# Side-chain swaps in an antibody Fv against AF_0905

## The starting design

The starting design is an antibody Fv that sits, mainly through its VH loops, against helices and adjoining loops of the UPF0292 protein AF_0905 from Archaeoglobus fulgidus. All structures and binding outcomes here are computed predictions, not measurements.

Target: MEDYKPFFEAIDELKEKSENGWVVVVEGKKDVRSLRAIGVSGEIVVFTGYASTADTLKDRKVIILTDSDAKGMEIEKGLVEALKTYGKIPDVEIKRKIFSNVRKEISKVEEISAFYEKISGIEL

Starting design: VH: EVQLVQSGAEVKKPGSSVKVSCKASGYVFTDVHISWVRQAPGQGLEWMGRIMPFRGEAYYAQKFQGRVTITADESTSTAYMELSSLRSEDTAVYYCAREGDYGKDWYFDYWGQGTLVTVSS VL: NFMLTQPHSVSESPGKTVTISCTRSSGSIDDMYVKWYQQRPGSAPTTVIYEDNQRPSGVPDRFSGSIDSSSNSASLTISGLKTEDEADYYCQSQDSSLSGWVFGGGTKLTVL

Predicted starting complex, target first:
């Protein structure tokens, strides 16, 4: 319980940035549903490919929130490089803050809402 | 319909270079990695390298580092593999393949028809 | 860097079951998903298994994949063997340290 403070702080930071016009990029629709359940209210974009996703986001402030596994890290790396083409540097630190203290329990964005409910006692 | 159409067979002399093309259609070329794989006669599949066409970022198998160059031309939706300092053991069928995204995994979901390169000593 | 080792050949009669092994030389077979490709003579490979045990659309359910962590190996199992299953089979996994791919040496399946 006490070891989850950084997780909750990262979720609060995510929600605050989302409310302030940052666009969150995820791998799929289950991730969108998970983030909506915990109160992320801003725009969420599903990754569809490196060039297409970067083009959609080229004029936006971006948070990359892909899974904390090999595939999710590969997508993050490729999308960071794709956004550099437009002079954009996305936030990748919120993802690291979310998963750094809970990766023994979860590694996927779609798991966040159920885990949040479990450790907070708040029914979502 | 996704298609990868490769250039035709080539006969080369030792010490020369070959450049094989792979024209993609039916999807957004710049969204997906392309890999190159070769197969010598009677032998197995051997991964050579891959490219992300949007940035032209390529990675190579250690065996081919320094001899292979993989490039992409976004305007023609075409990937290229160039192998230099050819030897007789480079005689093989060369394939391009798309690295398709299938939920939790990637796999080579579409392949070119293959290009036979014969290096005659 | 790791290798994926497969038997050079296997054979079995129509209607029977065959299993093709794929053993990882270093690191854990569980680190990355295993794919299996079928290659008939004169043709490009096609995928029969991805994500360790999932079938692409159109691949019959007599093809199955499994992982054995204790032996550090993956297996392709083909039940109800048919003559059209006669082909070369390759396992494949990704080498996360090099952002690249590794193929097994391949297995020739003969259906007698």
């Amino acid at each position: 319980m006490e070891d989850y403070k950084p997780f909750f702080e990262a979720i609060d930071e995510l929600k605050e940035k989302s409310e302030n016009g940052w666009v969150v990029v995820v791998e799929g629709k289950k991730d969108v549903r998970s983030l909506r359940a915990i109160g992320v209210s801003g725009e969420i974009v599903v990754f569809t490919g490196y060039a297409s996703t970067a083009d959609t986001l080229k004029d936006r402030k971006v948070i990359i929130l892909t899974d904390s596994d090999a595939k999710g890290m590969e997508i993050e790396k490729g999308l960071v490089e794709a956004l550099k083409t437009y002079g954009k540097i996305p936030d990748v630190e919120i993802k690291r803050k979310i998963f750094s203290n809970v990766r023994k329990e979860i590694s996927k964005v779609e798991e966040i809402s159920a885990f949040y409910e479990k450790i907070s006692g708040i029914e979502l | 319909e996704v298609q990868l159409v490769q250039s035709g067979a080539e006969v080369k002399k030792p010490g020369s270079s070959v450049k094989v093309s792979c024209k993609a259609s039916g999807y957004v070329f710049t969204d997906v990695h392309i890999s190159w794989v070769r197969q010598a006669p009677g032998q197995g599949l051997e991964w050579m390298g891959r490219i992300m066409p949007f940035r032209g970022e390529a990675y190579y198998a250690q065996k081919f580092q320094g001899r292979v160059t993989i490039t992409a031309d976004e305007s023609t939706s075409t990937a290229y593999m160039e192998l230099s300092s050819l030897r007789s053991e480079d005689t093989a069928v060369y394939y391009c393949a798309r690295e398709g995204d299938y939920g939790k995994d990637w796999y080579f979901d579409y392949w070119g028809q293959g290009t036979l390169v014969t290096v005659s000593s | 860097n790791f290798m994926l080792t497969q038997p050079h050949s296997v054979s079995e009669s129509p209607g029977k079951t065959v299993t093709i092994s794929c053993t990882r030389s270093s690191g854990s077979i569980d680190d990355m998903y295993v794919k299996w490709y079928q290659q008939r003579p004169g043709s490009a490979p096609t995928t029969v298994i991805y994500e360790d045990n999932q079938r692409p659309s159109g691949v019959p359910d007599r093809f199955s994949g499994s992982i054995d962590s204790s032996s550090n190996s993956a297996s392709l199992t083909i039940s109800g063997l048919k003559t059209e299953d006669e082909a070369d089979y390759y396992c494949q996994s990704q080498d996360s340290s090099l952002s690249g791919w590794v193929f097994g040496g391949g297995t020739k399946l003969t259906v007698l």

Numbering is sequential along each chain. Binder residues carry VH or VL, and all others belong to the target.

In CDR-H1, VH Asp31 hydrogen-bonds to the backbone of Tyr50, Ala51 and Ser52. In CDR-H2, VH Phe54 lies against a largely nonpolar patch, while VH Arg50 and VH Arg55 pair with Glu74 and Glu81. CDR-H3 meets Lys71 and Ile75, and VL touches Ala70 and Glu74. Each design is compared with its parent, the best design so far.

## VH p.Asp31Asn and VL p.Met32Lys

The predicted call for VH p.Asp31Asn with VL p.Met32Lys is reduced binding. The Fv adopts a different pose: VH Asn31 rests on Val80 and Val92, without the aspartate's hydrogen bonds, and VL residue 32 moves from Ala70 to Asn101. Neither swap can be blamed alone, and the parent stays.

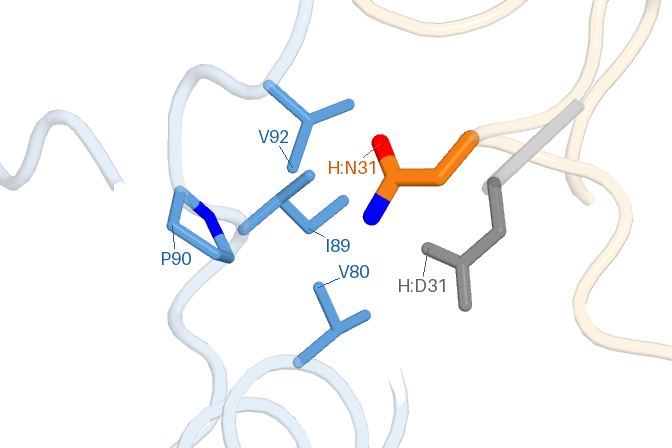
VH p.Asp31Asn near target Val80, Ile89 and Val92, with the parent overlaid on the new pose (old side chain gray, new orange, target blue). Each close-up shows one of several predicted models, with close polar atoms joined by dashes; the description keeps to bonds found in a majority of the models.

## VH p.Asp31Ser

In the presence of VH p.Asp31Ser, predicted binding is greatly diminished. No reliable pose emerges, and the swap is dropped. The backbone that VH Asp31 engages lies at the start of a helix, where exposed NH groups favor a negative charge. Serine, shorter and neutral, presumably cannot cap it as well.

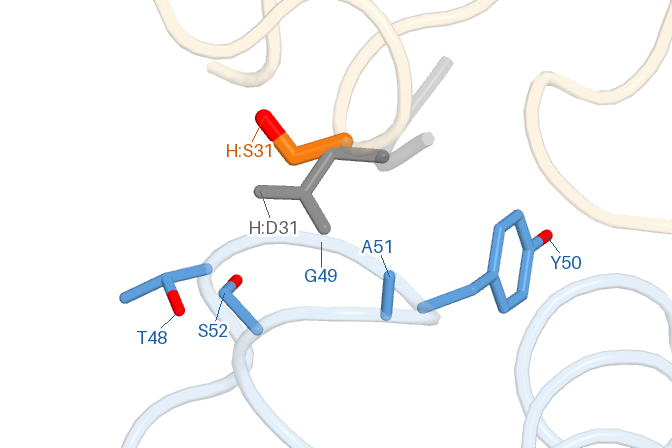
VH p.Asp31Ser with target Thr48 through Ser52.

## VH p.Asp31Tyr

The VH p.Asp31Tyr variant's modelled grip is probably looser than the parent's. The pose changes, and the ring lies against Val80, Ile89, Pro90 and Val92. These nonpolar contacts seem not to repay the lost hydrogen bonds, so the aspartate stays.

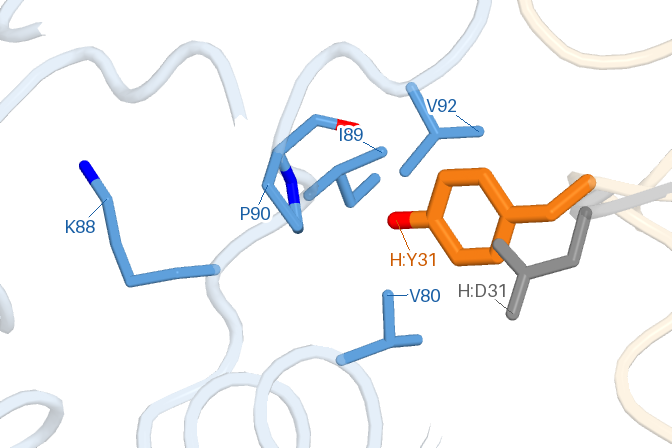
VH p.Asp31Tyr near target Val80, Ile89, Pro90 and Val92, with the parent overlaid on the new pose.

## VH p.Asp105Glu and VL p.Met32Gln

Together, VH p.Asp105Glu and VL p.Met32Gln probably weaken predicted binding. Either acid at VH position 105 only grazes Lys71, while the polar VL Gln32 loses most of methionine's contact with Ala70. VH Asp31 also loses its bond to the Tyr50 backbone. New contacts from VH Arg55 to Thr85 and VH Trp106 to Glu74 apparently fail to compensate, and neither swap is kept.

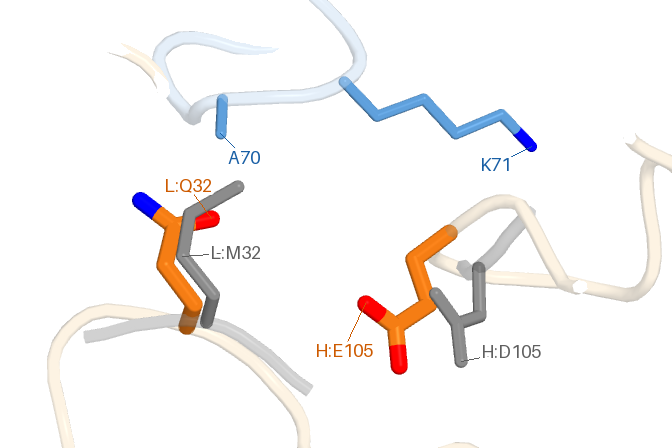
VL p.Met32Gln and VH p.Asp105Glu with target Ala70 and Lys71.

## VH p.Phe54Ile and VL p.Met32Glu

The variant with VH p.Phe54Ile and VL p.Met32Glu is predicted to bind better. The smaller VH Ile54 keeps Ala51 and Ala82, trading Thr85 and Tyr86 for Tyr50. VL Glu32 still rests on Ala70 and adds a hydrogen bond to its backbone, despite the like charge of nearby Asp69. Elsewhere, VH Lys104 gains a salt bridge to target Asp31 and VH Met52 reaches Gly78, though VH Arg55 comes close to the positive Lys77. Either swap could account for the gain, and this design becomes the parent.

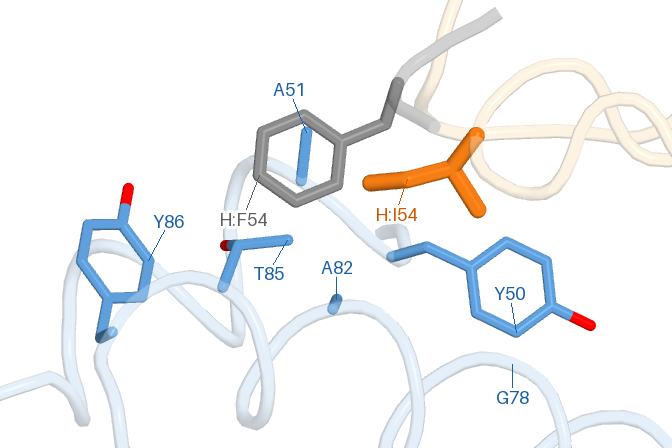
VH p.Phe54Ile with target Tyr50, Ala51, Ala82, Thr85 and Tyr86.

## VH p.His33Leu and VH p.Gly103Tyr

With VH p.His33Leu and VH p.Gly103Tyr, computed binding weakens sharply. In the parent, VH His33 lies against Tyr50 and the VH Gly103 backbone bonds to Lys71, but the variant cannot be placed reliably. Leucine may suit Tyr50 poorly, or a bulky ring may distort the loop at the glycine. Both swaps are discarded.

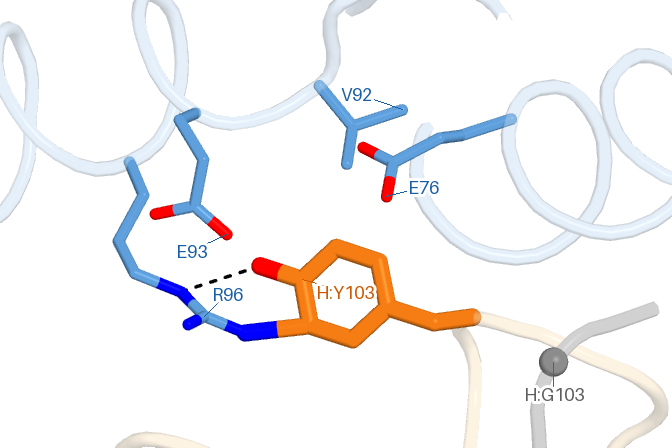
VH p.Gly103Tyr near target Glu76, Val92, Glu93 and Arg96, with the parent overlaid on the new pose.

## VH p.Met52Ile and VH p.Asp101Tyr

The prediction for VH p.Met52Ile with VH p.Asp101Tyr is greatly enhanced binding. VH Ile52 keeps Tyr50 and exchanges Gly78 for Glu74. VH Tyr101 gives up the aspartate's salt bridge with Lys71 to cover Phe47 and Ile75 and hydrogen-bond to the Glu27 backbone. VH Trp106 likewise shifts from Lys71 to Phe47, and VH Gly103 releases Lys71. Burying this hydrophobic patch plausibly outweighs the lost polar contacts, although neither swap is tested alone. Both pass into the new parent.

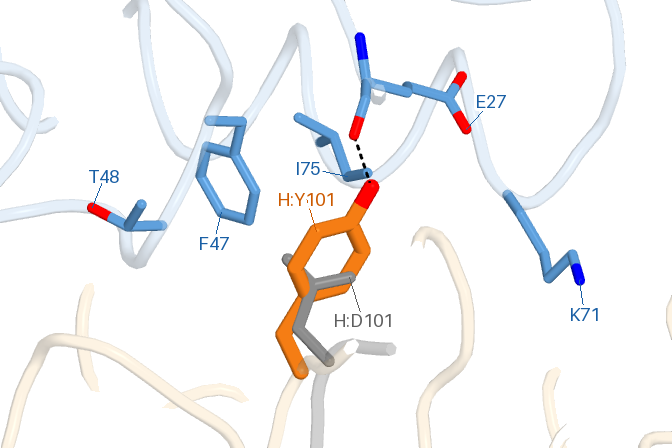
VH p.Asp101Tyr with target Glu27, Phe47, Lys71 and Ile75.

## VH p.Asp31Val

With VH p.Asp31Val present, modelled binding appears severely diminished. The Fv finds no dependable pose. Valine's side chain cannot accept the hydrogen bonds that aspartate takes from Tyr50 through Ser52, which suggests that the revised interface still relies on this anchor. The parent stands.

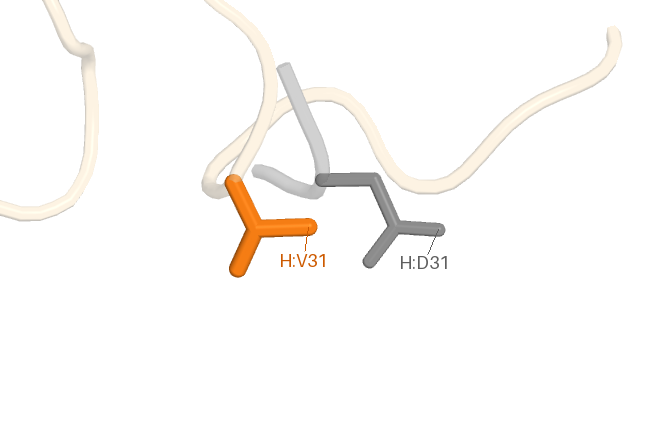
VH p.Asp31Val with the parent overlaid on the new pose and no target residue near enough to draw.

## VH p.Val32Trp and VH p.Tyr59Lys

The predicted grip of the variant with VH p.Val32Trp and VH p.Tyr59Lys is about as tight as before. VH Trp32 spreads over Phe47, Thr48 and Gly49, where valine only brushes Tyr50. VH Lys59 just reaches Glu74, replacing a tyrosine with no stable contact in the parent. The added packing may be offset elsewhere, as VH Glu57 nears the like-charged Glu74 and VH Ile54 leaves Glu81. Neither swap is retained.

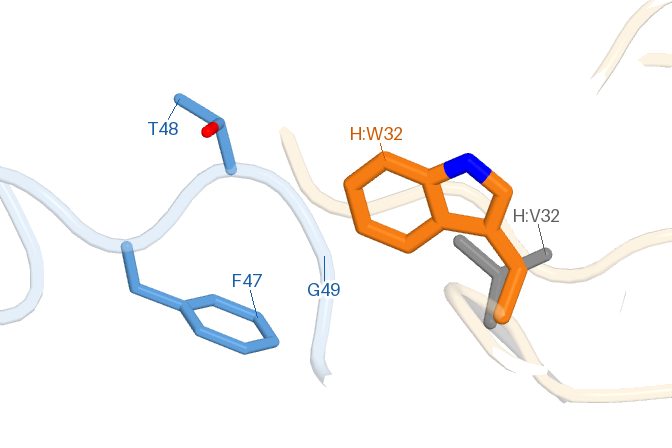
VH p.Val32Trp with target Phe47, Thr48 and Gly49.

## VH p.Asp31Leu and VH p.Val32Ile

Combined, VH p.Asp31Leu and VH p.Val32Ile greatly weaken predicted binding. The pose becomes uncertain, and the parent stays. Since VH Val32 hardly meets the target, the likelier cause is that leucine cannot cap the helix, in line with the single swaps at VH position 31.

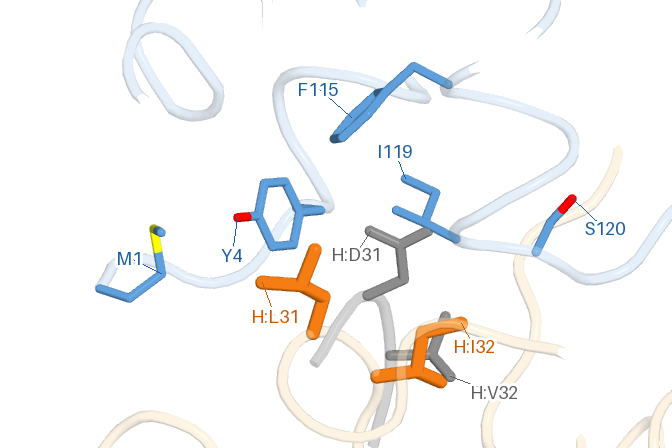
VH p.Asp31Leu and VH p.Val32Ile near target Met1, Tyr4, Phe115 and Ile119, with the parent overlaid on the new pose.

## VH p.Val32Asn and VH p.Arg55Tyr

The variant with VH p.Val32Asn and VH p.Arg55Tyr is expected to bind better. VH Asn32, like valine, only skims Tyr50. VH Tyr55 keeps arginine's packing along Lys77, Gly78 and Glu81 without placing a positive charge beside Lys77, which now pairs with VH Glu57. Relief of repulsion is a possible explanation, though the swaps are not separated. This design becomes the parent.

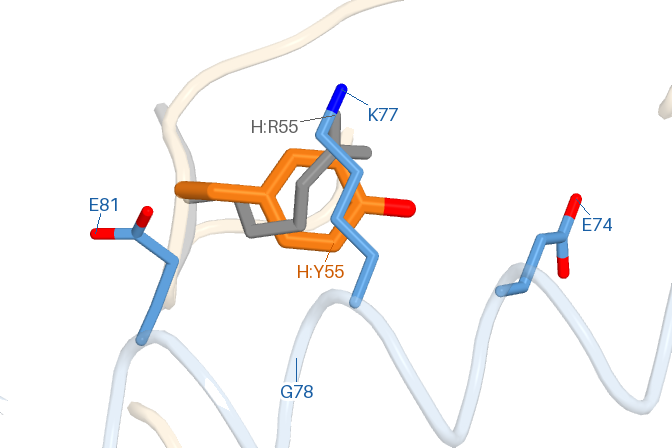
VH p.Arg55Tyr with target Glu74, Lys77, Gly78 and Glu81.

## VH p.Thr30Leu and VH p.Lys104Glu

With VH p.Thr30Leu and VH p.Lys104Glu, predicted binding holds roughly steady. VH residue 30 remains at the fringe of Tyr50 and Ala51. VH Glu104 still lies against Glu27, but loses lysine's salt bridges to target Asp31, Asp67 and Glu110 and faces like charges instead. The contacts do not explain why this costs so little. The parent is unchanged.

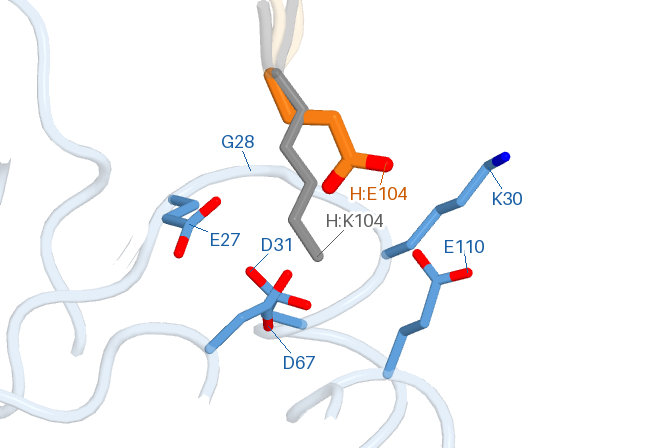
VH p.Lys104Glu with target Glu27, Asp31, Asp67 and Glu110.

## VH p.Glu57Gln and VH p.Tyr101Leu

The predicted call for VH p.Glu57Gln with VH p.Tyr101Leu is little change in binding. VH Gln57 loses the salt bridge to Lys77. VH Leu101 keeps Phe47 but gives up Ile75 and the bond to Glu27, suggesting that nonpolar cover of Phe47 matters most at this position. The swaps are not carried forward.

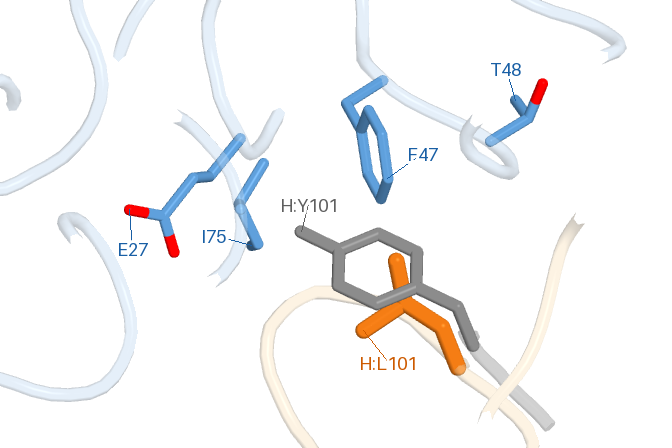
VH p.Tyr101Leu with target Glu27, Phe47, Thr48 and Ile75.

## VH p.Tyr55Arg and VH p.Glu57Gln

In the presence of VH p.Tyr55Arg and VH p.Glu57Gln, computed binding appears essentially unaffected. VH Gln57 makes no lasting contact in place of the Lys77 bridge. VH Arg55 again sits beside Lys77, but takes over the Glu74 salt bridge from VH Arg50, and VH Tyr59 also bonds to Glu74. This rearrangement may balance the losses, so tyrosine seems dispensable at VH position 55. The parent stays.

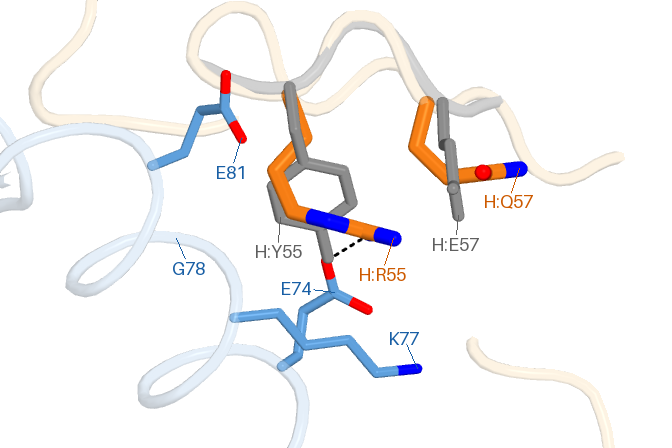
VH p.Tyr55Arg and VH p.Glu57Gln with target Glu74, Lys77, Gly78 and Glu81.

## The resulting design

The best design carries p.Val32Asn, p.Met52Ile, p.Phe54Ile, p.Arg55Tyr and p.Asp101Tyr in VH, and p.Met32Glu in VL. It is predicted to bind far better than the start, through a confidently modelled interface.

Final design: VH: EVQLVQSGAEVKKPGSSVKVSCKASGYVFTDNHISWVRQAPGQGLEWMGRIIPIYGEAYYAQKFQGRVTITADESTSTAYMELSSLRSEDTAVYYCAREGYYGKDWYFDYWGQGTLVTVSS VL: NFMLTQPHSVSESPGKTVTISCTRSSGSIDDEYVKWYQQRPGSAPTTVIYEDNQRPSGVPDRFSGSIDSSSNSASLTISGLKTEDEADYYCQSQDSSLSGWVFGGGTKLTVL

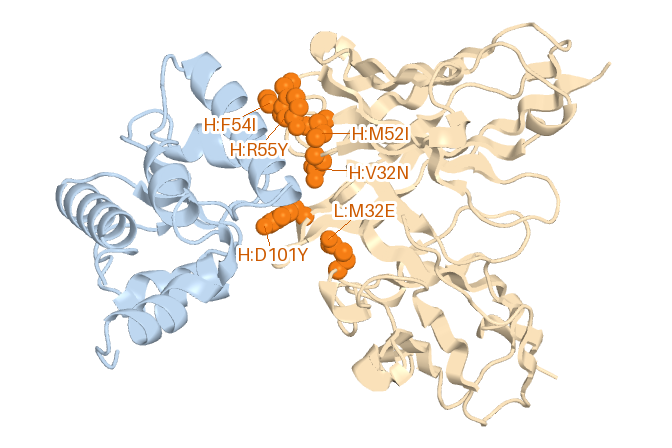
The whole final complex, with the target pale blue, the binder pale orange and the side chains that differ from the start as orange spheres.

## What this target wants from a binder

The predictions most clearly favor aspartate at VH position 31, capping the helix at Tyr50 through Ser52. Every design that replaces it loses or changes the pose.

They also favor nonpolar contact around this anchor: VH Ile52 and VH Ile54 beside Tyr50, and VH Trp106 with a tyrosine or leucine at VH position 101 over Phe47. VH Tyr55 and VH Glu57 suit the surface around Lys77, although an arginine and glutamine pair does about as well, and VL Glu32 ends up paired with Lys71. These preferences rest on paired swaps and are less certain individually.

The predictions argue against removing the VH Asp31 carboxylate, and against replacing VH His33 and VH Gly103 together with leucine and tyrosine. They show no clear reward for extra bulk at VH positions 30 and 32, or for the salt bridges of VH Lys104, so more contacts alone need not mean tighter predicted binding.